Interface mutations in a minibinder designed against the NrdR ATP-cone domain

The starting design was a helical minibinder of 83 residues, modelled with its first two helices lying against the ATP-cone domain of the Staphylococcus aureus transcriptional repressor NrdR.

Target sequence: LIVVKKDGTREQFSREKILNGLVRSCEKRPVRYQQLEDITNKVEWQLRDEGHTEVSSRDIGEHVMNLLMHVDQVSYVRFASVYKEFKDVDQ

Starting binder sequence: SEEEEEEDALQEEEDAVLSSYLNELKRKFGAKSPAAKQEIYSAFARVLSRLKREHGELPELEILARSHAEVAEIIARRQAARQ

Here is the predicted structure of the unmutated complex.
């Protein structure tokens, strides 16, 4: 599974990158590490189940946000604000 | 350390203020469904991201206050357009 970033860069899908981003966004929030692992695993499963050989970083972020919304609203907004800022500055 | 405690306290205040603003927006605009809540959260994230980029020199608490005001205006306009 290949991730296509907005600048056209391609990289292998990395669940570790997703999990690390979630940990940072949920730092000091009442969210358990296991919940973040569960989100990460579910996102990977959903993307692979869709059958695409490539996914955009935007698609990954939307899957993460849809799951995170139900866990902690502050974490959702903080994650989405950083994620959308990255997408906005891409060419 | 004392510096870490100050940073933790500031972040806790920022998170509490953000949570309060999100709750106020949901209450003010009657957002009860997941979709209505997500509309508010997504709008806030977008405005927050933009204001941080445009006004990176300002304290986050001030950026949050500006975000709250702008999001309230956005959601009010969208609701008016639905009537």
């Amino acid at each position: 599974l290949i991730v296509v970033k907005k600048d056209g860069t391609r990289e292998q899908f990395s669940r570790e990158k997703i999990l690390n981003g979630l940990v940072r966004s949920c730092e000091k929030r009442p969210v358990r590490y296991q919940q973040l692992e569960d989100i990460t695993n579910k996102v990977e499963w959903q993307l692979r189940d869709e059958g695409h050989t490539e996914v955009s970083s935007r698609d990954i972020g939307e899957h993460v946000m849809n799951l995170l919304m139900h866990v902690d609203q502050v974490s959702y907004v903080r994650f989405a604000s950083v994620y959308k800022e990255f997408k906005d500055v891409d060419q | 350390s004392e510096e870490e405690e100050e940073e933790d306290a500031l972040q806790e205040e920022e998170d509490a203020v953000l949570s309060s603003y999100l709750n106020e927006l949901k209450r003010k605009f009657g957002a009860k469904s997941p979709a209505a809540k997500q509309e508010i959260y997504s709008a806030f994230a977008r405005v927050l991201s933009r204001l941080k980029r445009e006004h990176g020199e300002l304290p986050e608490l001030e950026i949050l206050a500006r975000s709250h005001a702008e999001v309230a205006e956005i959601i009010a306009r969208r609701q008016a357009a639905r009537q």

Binder helix 1 ran from the target's E27–R29 loop across target Q73, V74, V77 and R78. Helix 2 covered target M69, Y76, A80 and S81, and helix 3 supplied a salt bridge from binder E60 to target R78. All structures were computed, and the effect of each change was judged from the predicted interface rather than measured. Each mutant was built on and compared with the best design so far, termed the reference. Throughout, mutated residues belong to the binder and their contact partners to the target.

Mutant 1 combined D15Q, S19P and K26Y in helix 1. D15 had formed salt bridges with target R29 and R78, while S19 and K26 had hydrogen bonded to Q73. Predicted affinity decreased sharply. Y26 kept its bond, but Q15 only grazed the target, P19 lay against V74 and the binder shifted. Lost charge pairing and a proline within the helix probably both contributed.

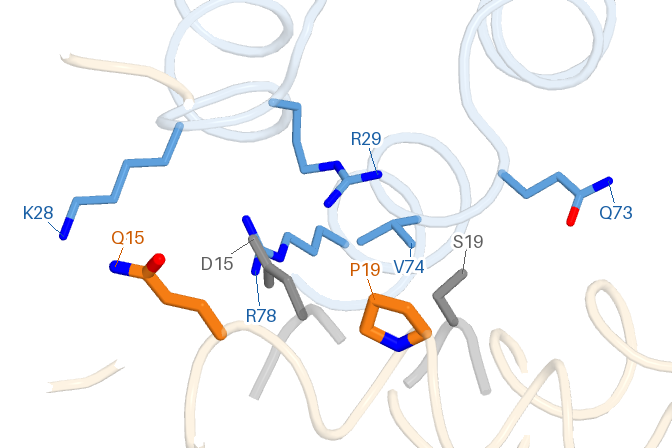
D15Q and S19P near target K28, R29, Q73, V74 and R78, with old side chains gray, new ones orange and target residues blue. Only one of the repeated predictions is pictured each time, with dashes for its possible hydrogen bonds; the discussion ignores those that don't recur across predictions.

Mutant 2 joined D15Q to A45T and S49Y. A45 had nestled against target V77, A80 and S81, and S49 had bonded to the S81 backbone. It scored below the reference. Q15 reached the E27 backbone, T45 retained only A80, and Y49 extended to K84 and F86. The larger residues may have kept helix 2 from sitting close to S81.

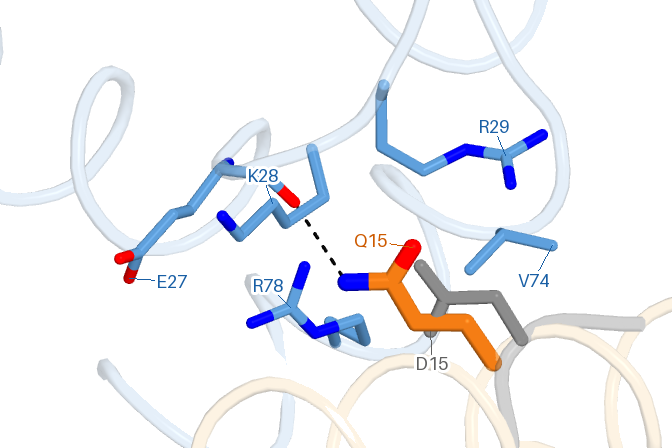
D15Q beside target E27, K28, R29, V74 and R78.

Mutant 3 carried D15N, Q38K and S49A, changing the salt-bridging aspartate, a glutamine touching target N66 and M69, and the serine bonded to S81. Predicted affinity increased, and this became the reference. N15 hydrogen bonded to R78 and the E27 backbone, K38 preserved the glutamine's contacts, and A49 still rested on S81. A short amide can both donate and accept hydrogen bonds, which may suit this loop, although no mutation was tested alone.

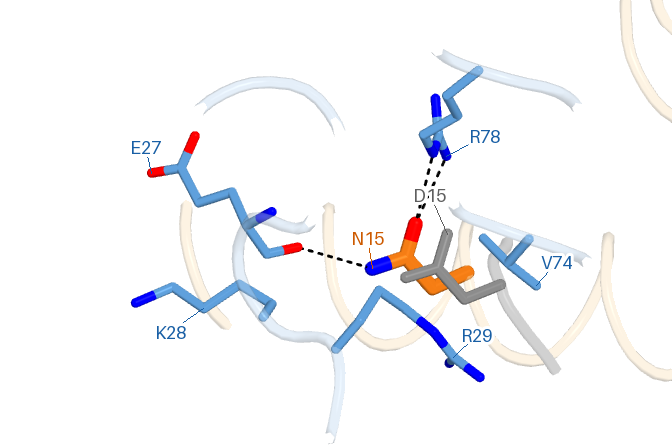
D15N with the target E27–R29 loop, V74 and R78.

Mutant 4 introduced N15Y, F44N and R46L. Besides the bonds made by N15, these affected the contact of F44 with target V77 and an arginine near the like-charged K84. The result scored below the reference. Y15 bonded to R78 but not E27, N44 scarcely reached V77, and L46 met K84. These losses apparently outweighed any relief of repulsion.

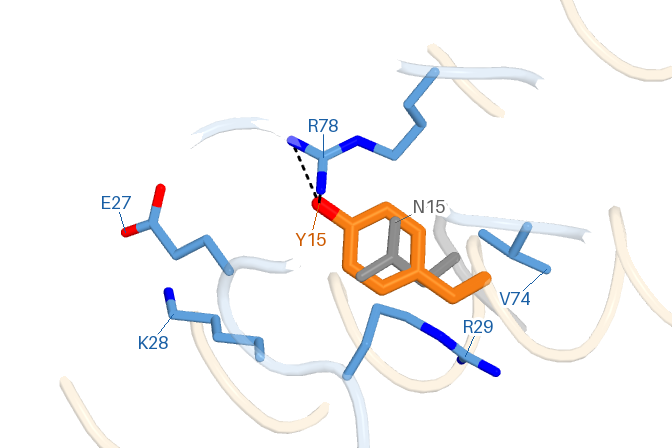
N15Y among target E27, R29, V74 and R78.

In mutant 5, the mutations were E12R, Y21H and F44Y. E12 had touched target K28, F44 had touched V77, and Y21 had no steady partner. Predicted affinity was essentially unchanged, so the reference was retained. R12 made little contact and H21 had no steady partner either, while Y44 still covered V77, suggesting that either aromatic ring could serve.

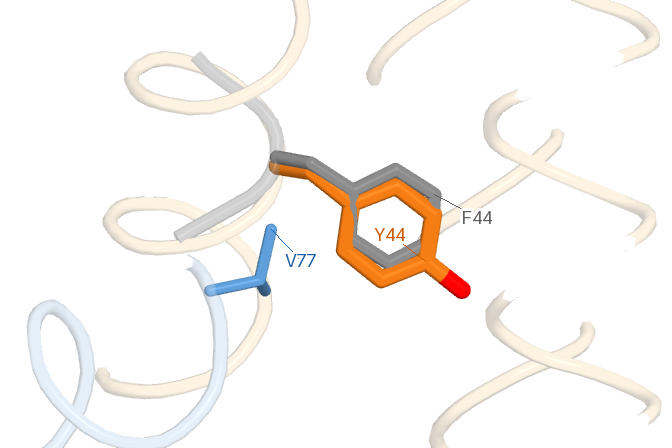
F44Y next to target V77.

Mutant 6 applied N15W, K38W and A45S to residues facing the target loop, N66 and M69, and the surface around A80, respectively. It scored far below the reference. The binder could not be placed reliably, so no contacts explained the result, though two bulky tryptophans may have been hard to accommodate.

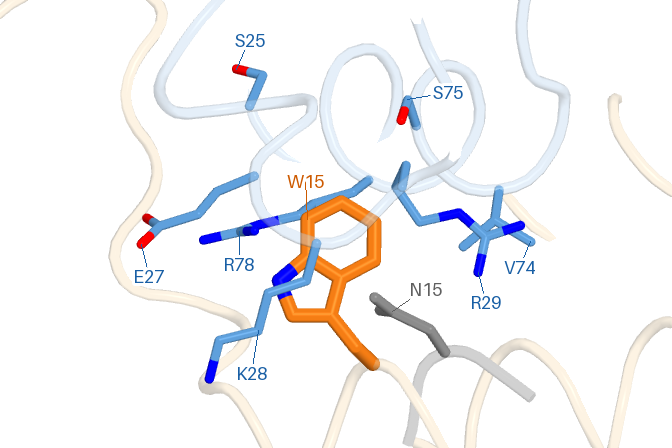
N15W with target residues including E27, R29, V74 and R78.

Mutant 7 comprised N15D, S19T and A36E. N15 had bonded to target E27 and R78, S19 to Q73, and A36 had lacked a stable contact. Predicted affinity decreased. D15 regained both salt bridges but lost the backbone bond, T19 only brushed Q73, and E36 found no partner. The added charge pairing seemed not to compensate for the lost hydrogen bonds.

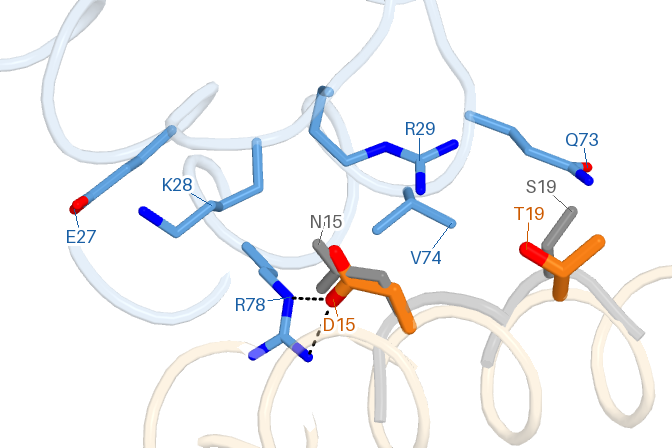
N15D and S19T near target E27, R29, Q73, V74 and R78.

Mutant 8 contained Q11D, K38Y and S42L. Q11 had lain against target E27 and K28, K38 had contacted N66 and M69, and S42 had bonded to Y76. This design scored below the reference. D11 paired with R78, Y38 added E62 and Y76, and L42 traded the Y76 bond for contact with K84. Binder D8 and N15 lost polar links to the target loop, a possible cause of the decline.

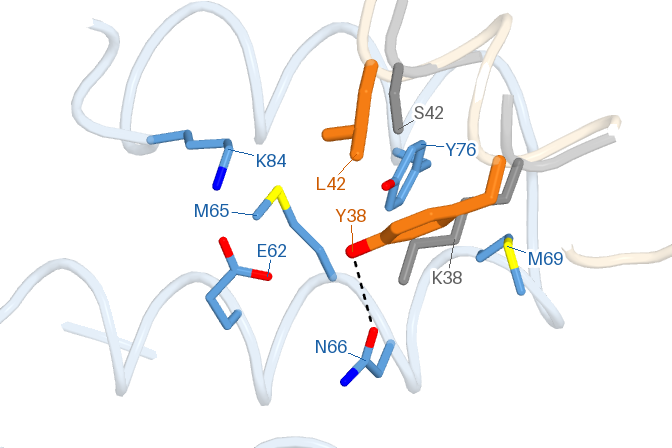
K38Y and S42L with target E62, N66, M69, Y76 and K84.

Mutant 9 brought together S19W, L22N and A49L. S19 had bonded to target Q73, L22 had covered Q73 and V77, and A49 had touched S81. A large decrease in predicted affinity followed. W19 and L49 both made contact, but N22 hardly did, and binder K26 also lost its Q73 bond. Removing nonpolar cover from V77 while adding bulk elsewhere plausibly spoiled the fit.

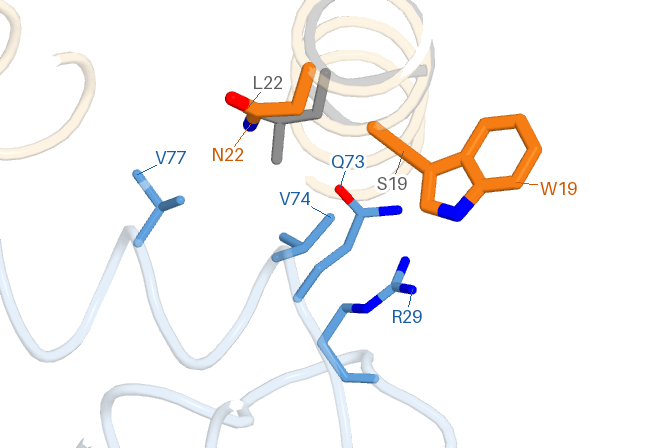
S19W and L22N facing target R29, Q73, V74 and V77.

Mutant 10 altered helix 2 through Y41L, A45L and A49E. Y41 had spanned target M69, Q73, Y76 and V77, and both alanines had adjoined S81. It scored far below the reference. L41 lost V77, L45 and E49 lost S81, and the binder moved. The surface appeared to prefer a broad ring followed by small side chains.

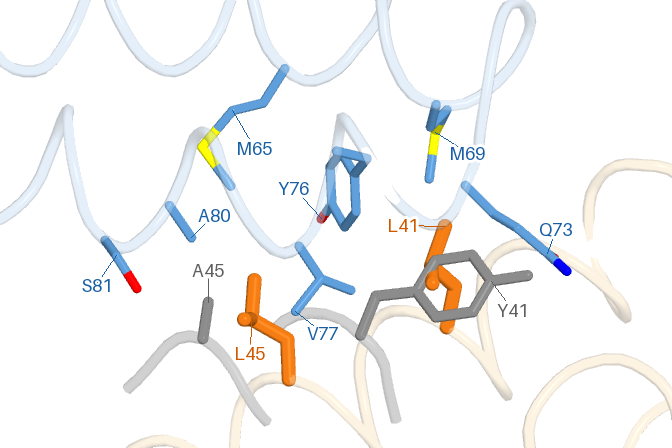
Y41L and A45L against target M69, Q73, Y76, V77, A80 and S81.

Mutant 11 consisted of E14A, Y41F and S42D. E14 had only skimmed target R78, while the hydroxyls of Y41 and S42 had bonded to Q73 and Y76, respectively. It scored above the reference and replaced it. A14 stayed peripheral, F41 kept the ring contacts without the hydrogen bond, and D42 both bonded to and pressed against Y76. The tyrosine hydroxyl thus seemed dispensable, perhaps because its bond did not repay the cost of leaving water.

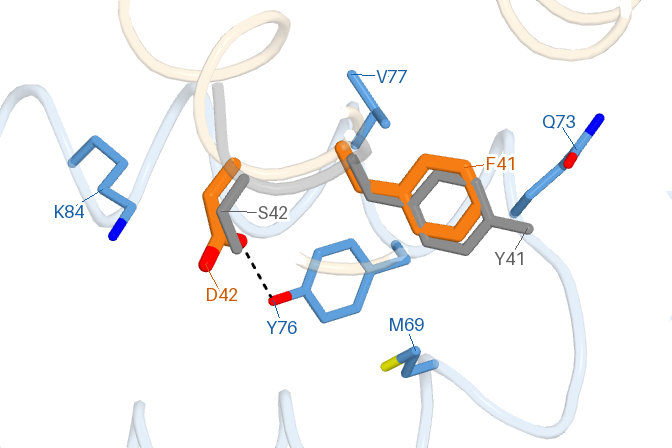
Y41F and S42D with target M69, Q73, Y76, V77 and K84.

Mutant 12 carried E12R, R46S and K52Q. E12 had touched target K28, R46 had no steady partner, and K52 had sat near the like-charged R78. It scored level with the reference and was not kept. Q52 eased one repulsion, R12 introduced another with K28, and S46 remained unengaged. The effects may have been small or offsetting.

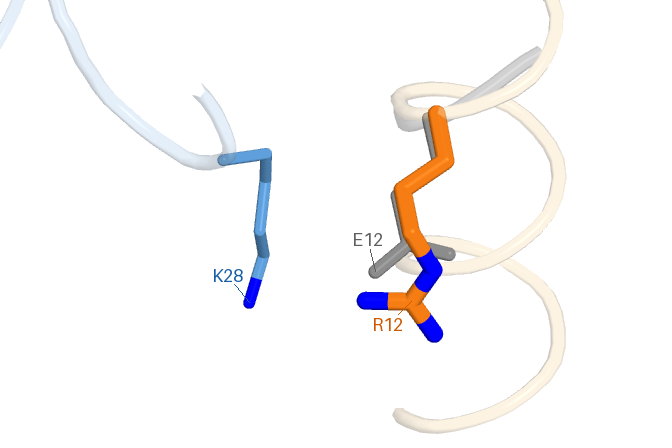
E12R beside target K28.

Mutant 13 restored starting residues through A14E, N15D and F41Y. A14 had grazed target R78, N15 had bonded to E27 and R78, and F41 had covered the patch around Y76. Predicted affinity decreased greatly. E14 remained marginal, while the salt bridges of D15 and the Q73 bond of Y41 returned. These polar contacts were apparently worth less than what they replaced.

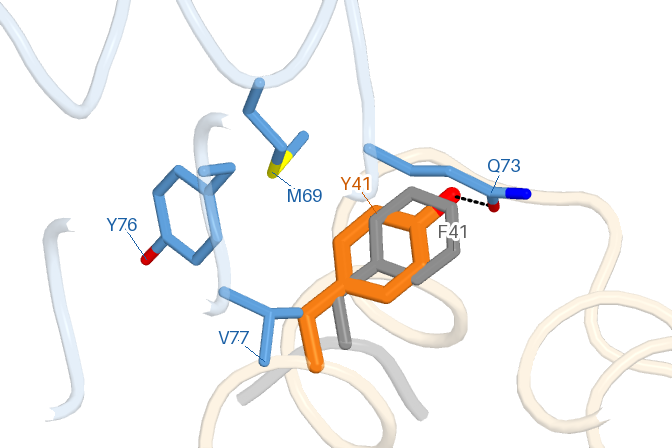
F41Y over target M69, Q73, Y76 and V77.

Mutant 14 combined S19V, D42Q and R53N. S19 and D42 had bonded to target Q73 and Y76, respectively, and R53 had brushed E85 and D88. It scored below the reference. V19 lay on V74, Q42 touched Y76 without bonding, and N53 had no steady partner. The missing hydrogen bonds, or the loss of an acid near target K84, could account for this.

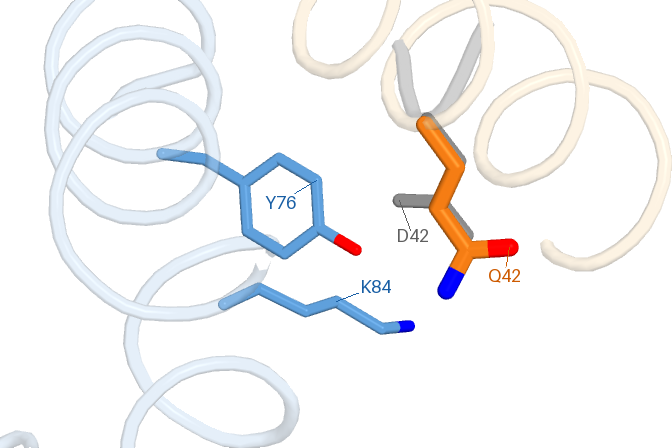
D42Q near target Y76 and K84.

Mutant 15 contained A14E, N15D and D42S, affecting two residues near target R78 and the aspartate on Y76. Predicted affinity decreased. E14 stayed marginal, D15 again exchanged its backbone bond for salt bridges, and S42 kept only the hydrogen bond to Y76. The decrease was smaller than in mutant 13, which shared the first two mutations, suggesting that binder F41 mattered more than D42 in this background.

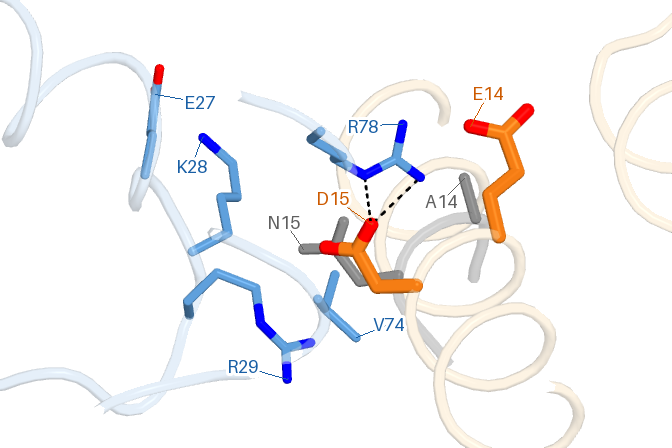
N15D and A14E with target E27, K28, R29, V74 and R78.

Mutant 16 introduced Q11L, S19E and N23D. Q11 had touched target K28, and S19 and N23 had bonded to Q73. Predicted affinity increased slightly, making this the reference. L11 lay along E27 and K28, E19 formed a salt bridge with R29 and touched V74, and D23 kept the Q73 bond. Pairing with R29 from position 19 may have provided charge complementarity without sacrificing binder N15.

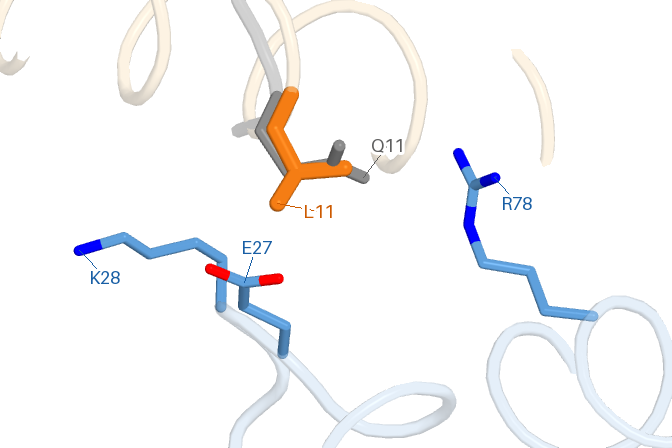
Q11L alongside target E27, K28 and R78.

Mutant 16 was the best design overall, scoring far above the start with a confidently predicted interface. It carried Q11L, E14A, D15N, S19E, N23D, Q38K, Y41F, S42D and S49A.

Final binder sequence: SEEEEEEDALLEEANAVLESYLDELKRKFGAKSPAAKKEIFDAFARVLARLKREHGELPELEILARSHAEVAEIIARRQAARQ

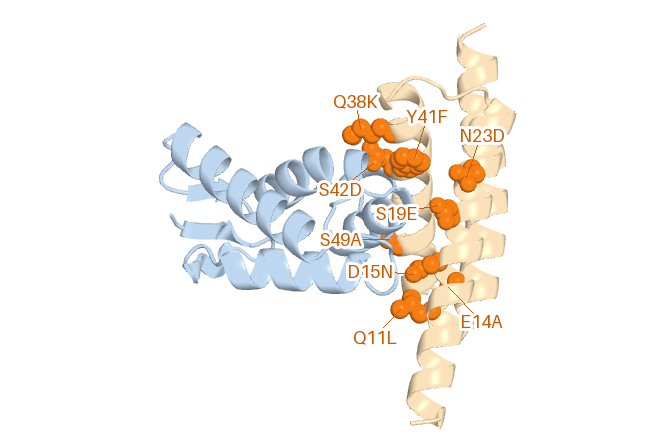
The final complex, with the target pale blue, the binder pale orange and side chains that differ from the start as orange spheres.

The predictions favored a nonpolar binder centre, with L18 and L22 over target V77, phenylalanine at 41 and an aromatic ring at 44, followed by alanines at 45 and 49 against target S81. Around it they favored asparagine at 15, linking the target E27 backbone and R78, and aspartate at 42, which met target Y76 and K84 in the final model. Support was weaker for leucine at 11 and glutamate at 19, and all these preferences came from grouped mutations. The predictions disfavored designs with aspartate, glutamine or aromatics at 15, proline at 19, asparagine at 22 or 44, or bulk at 45 and 49, even when these offered additional polar contacts.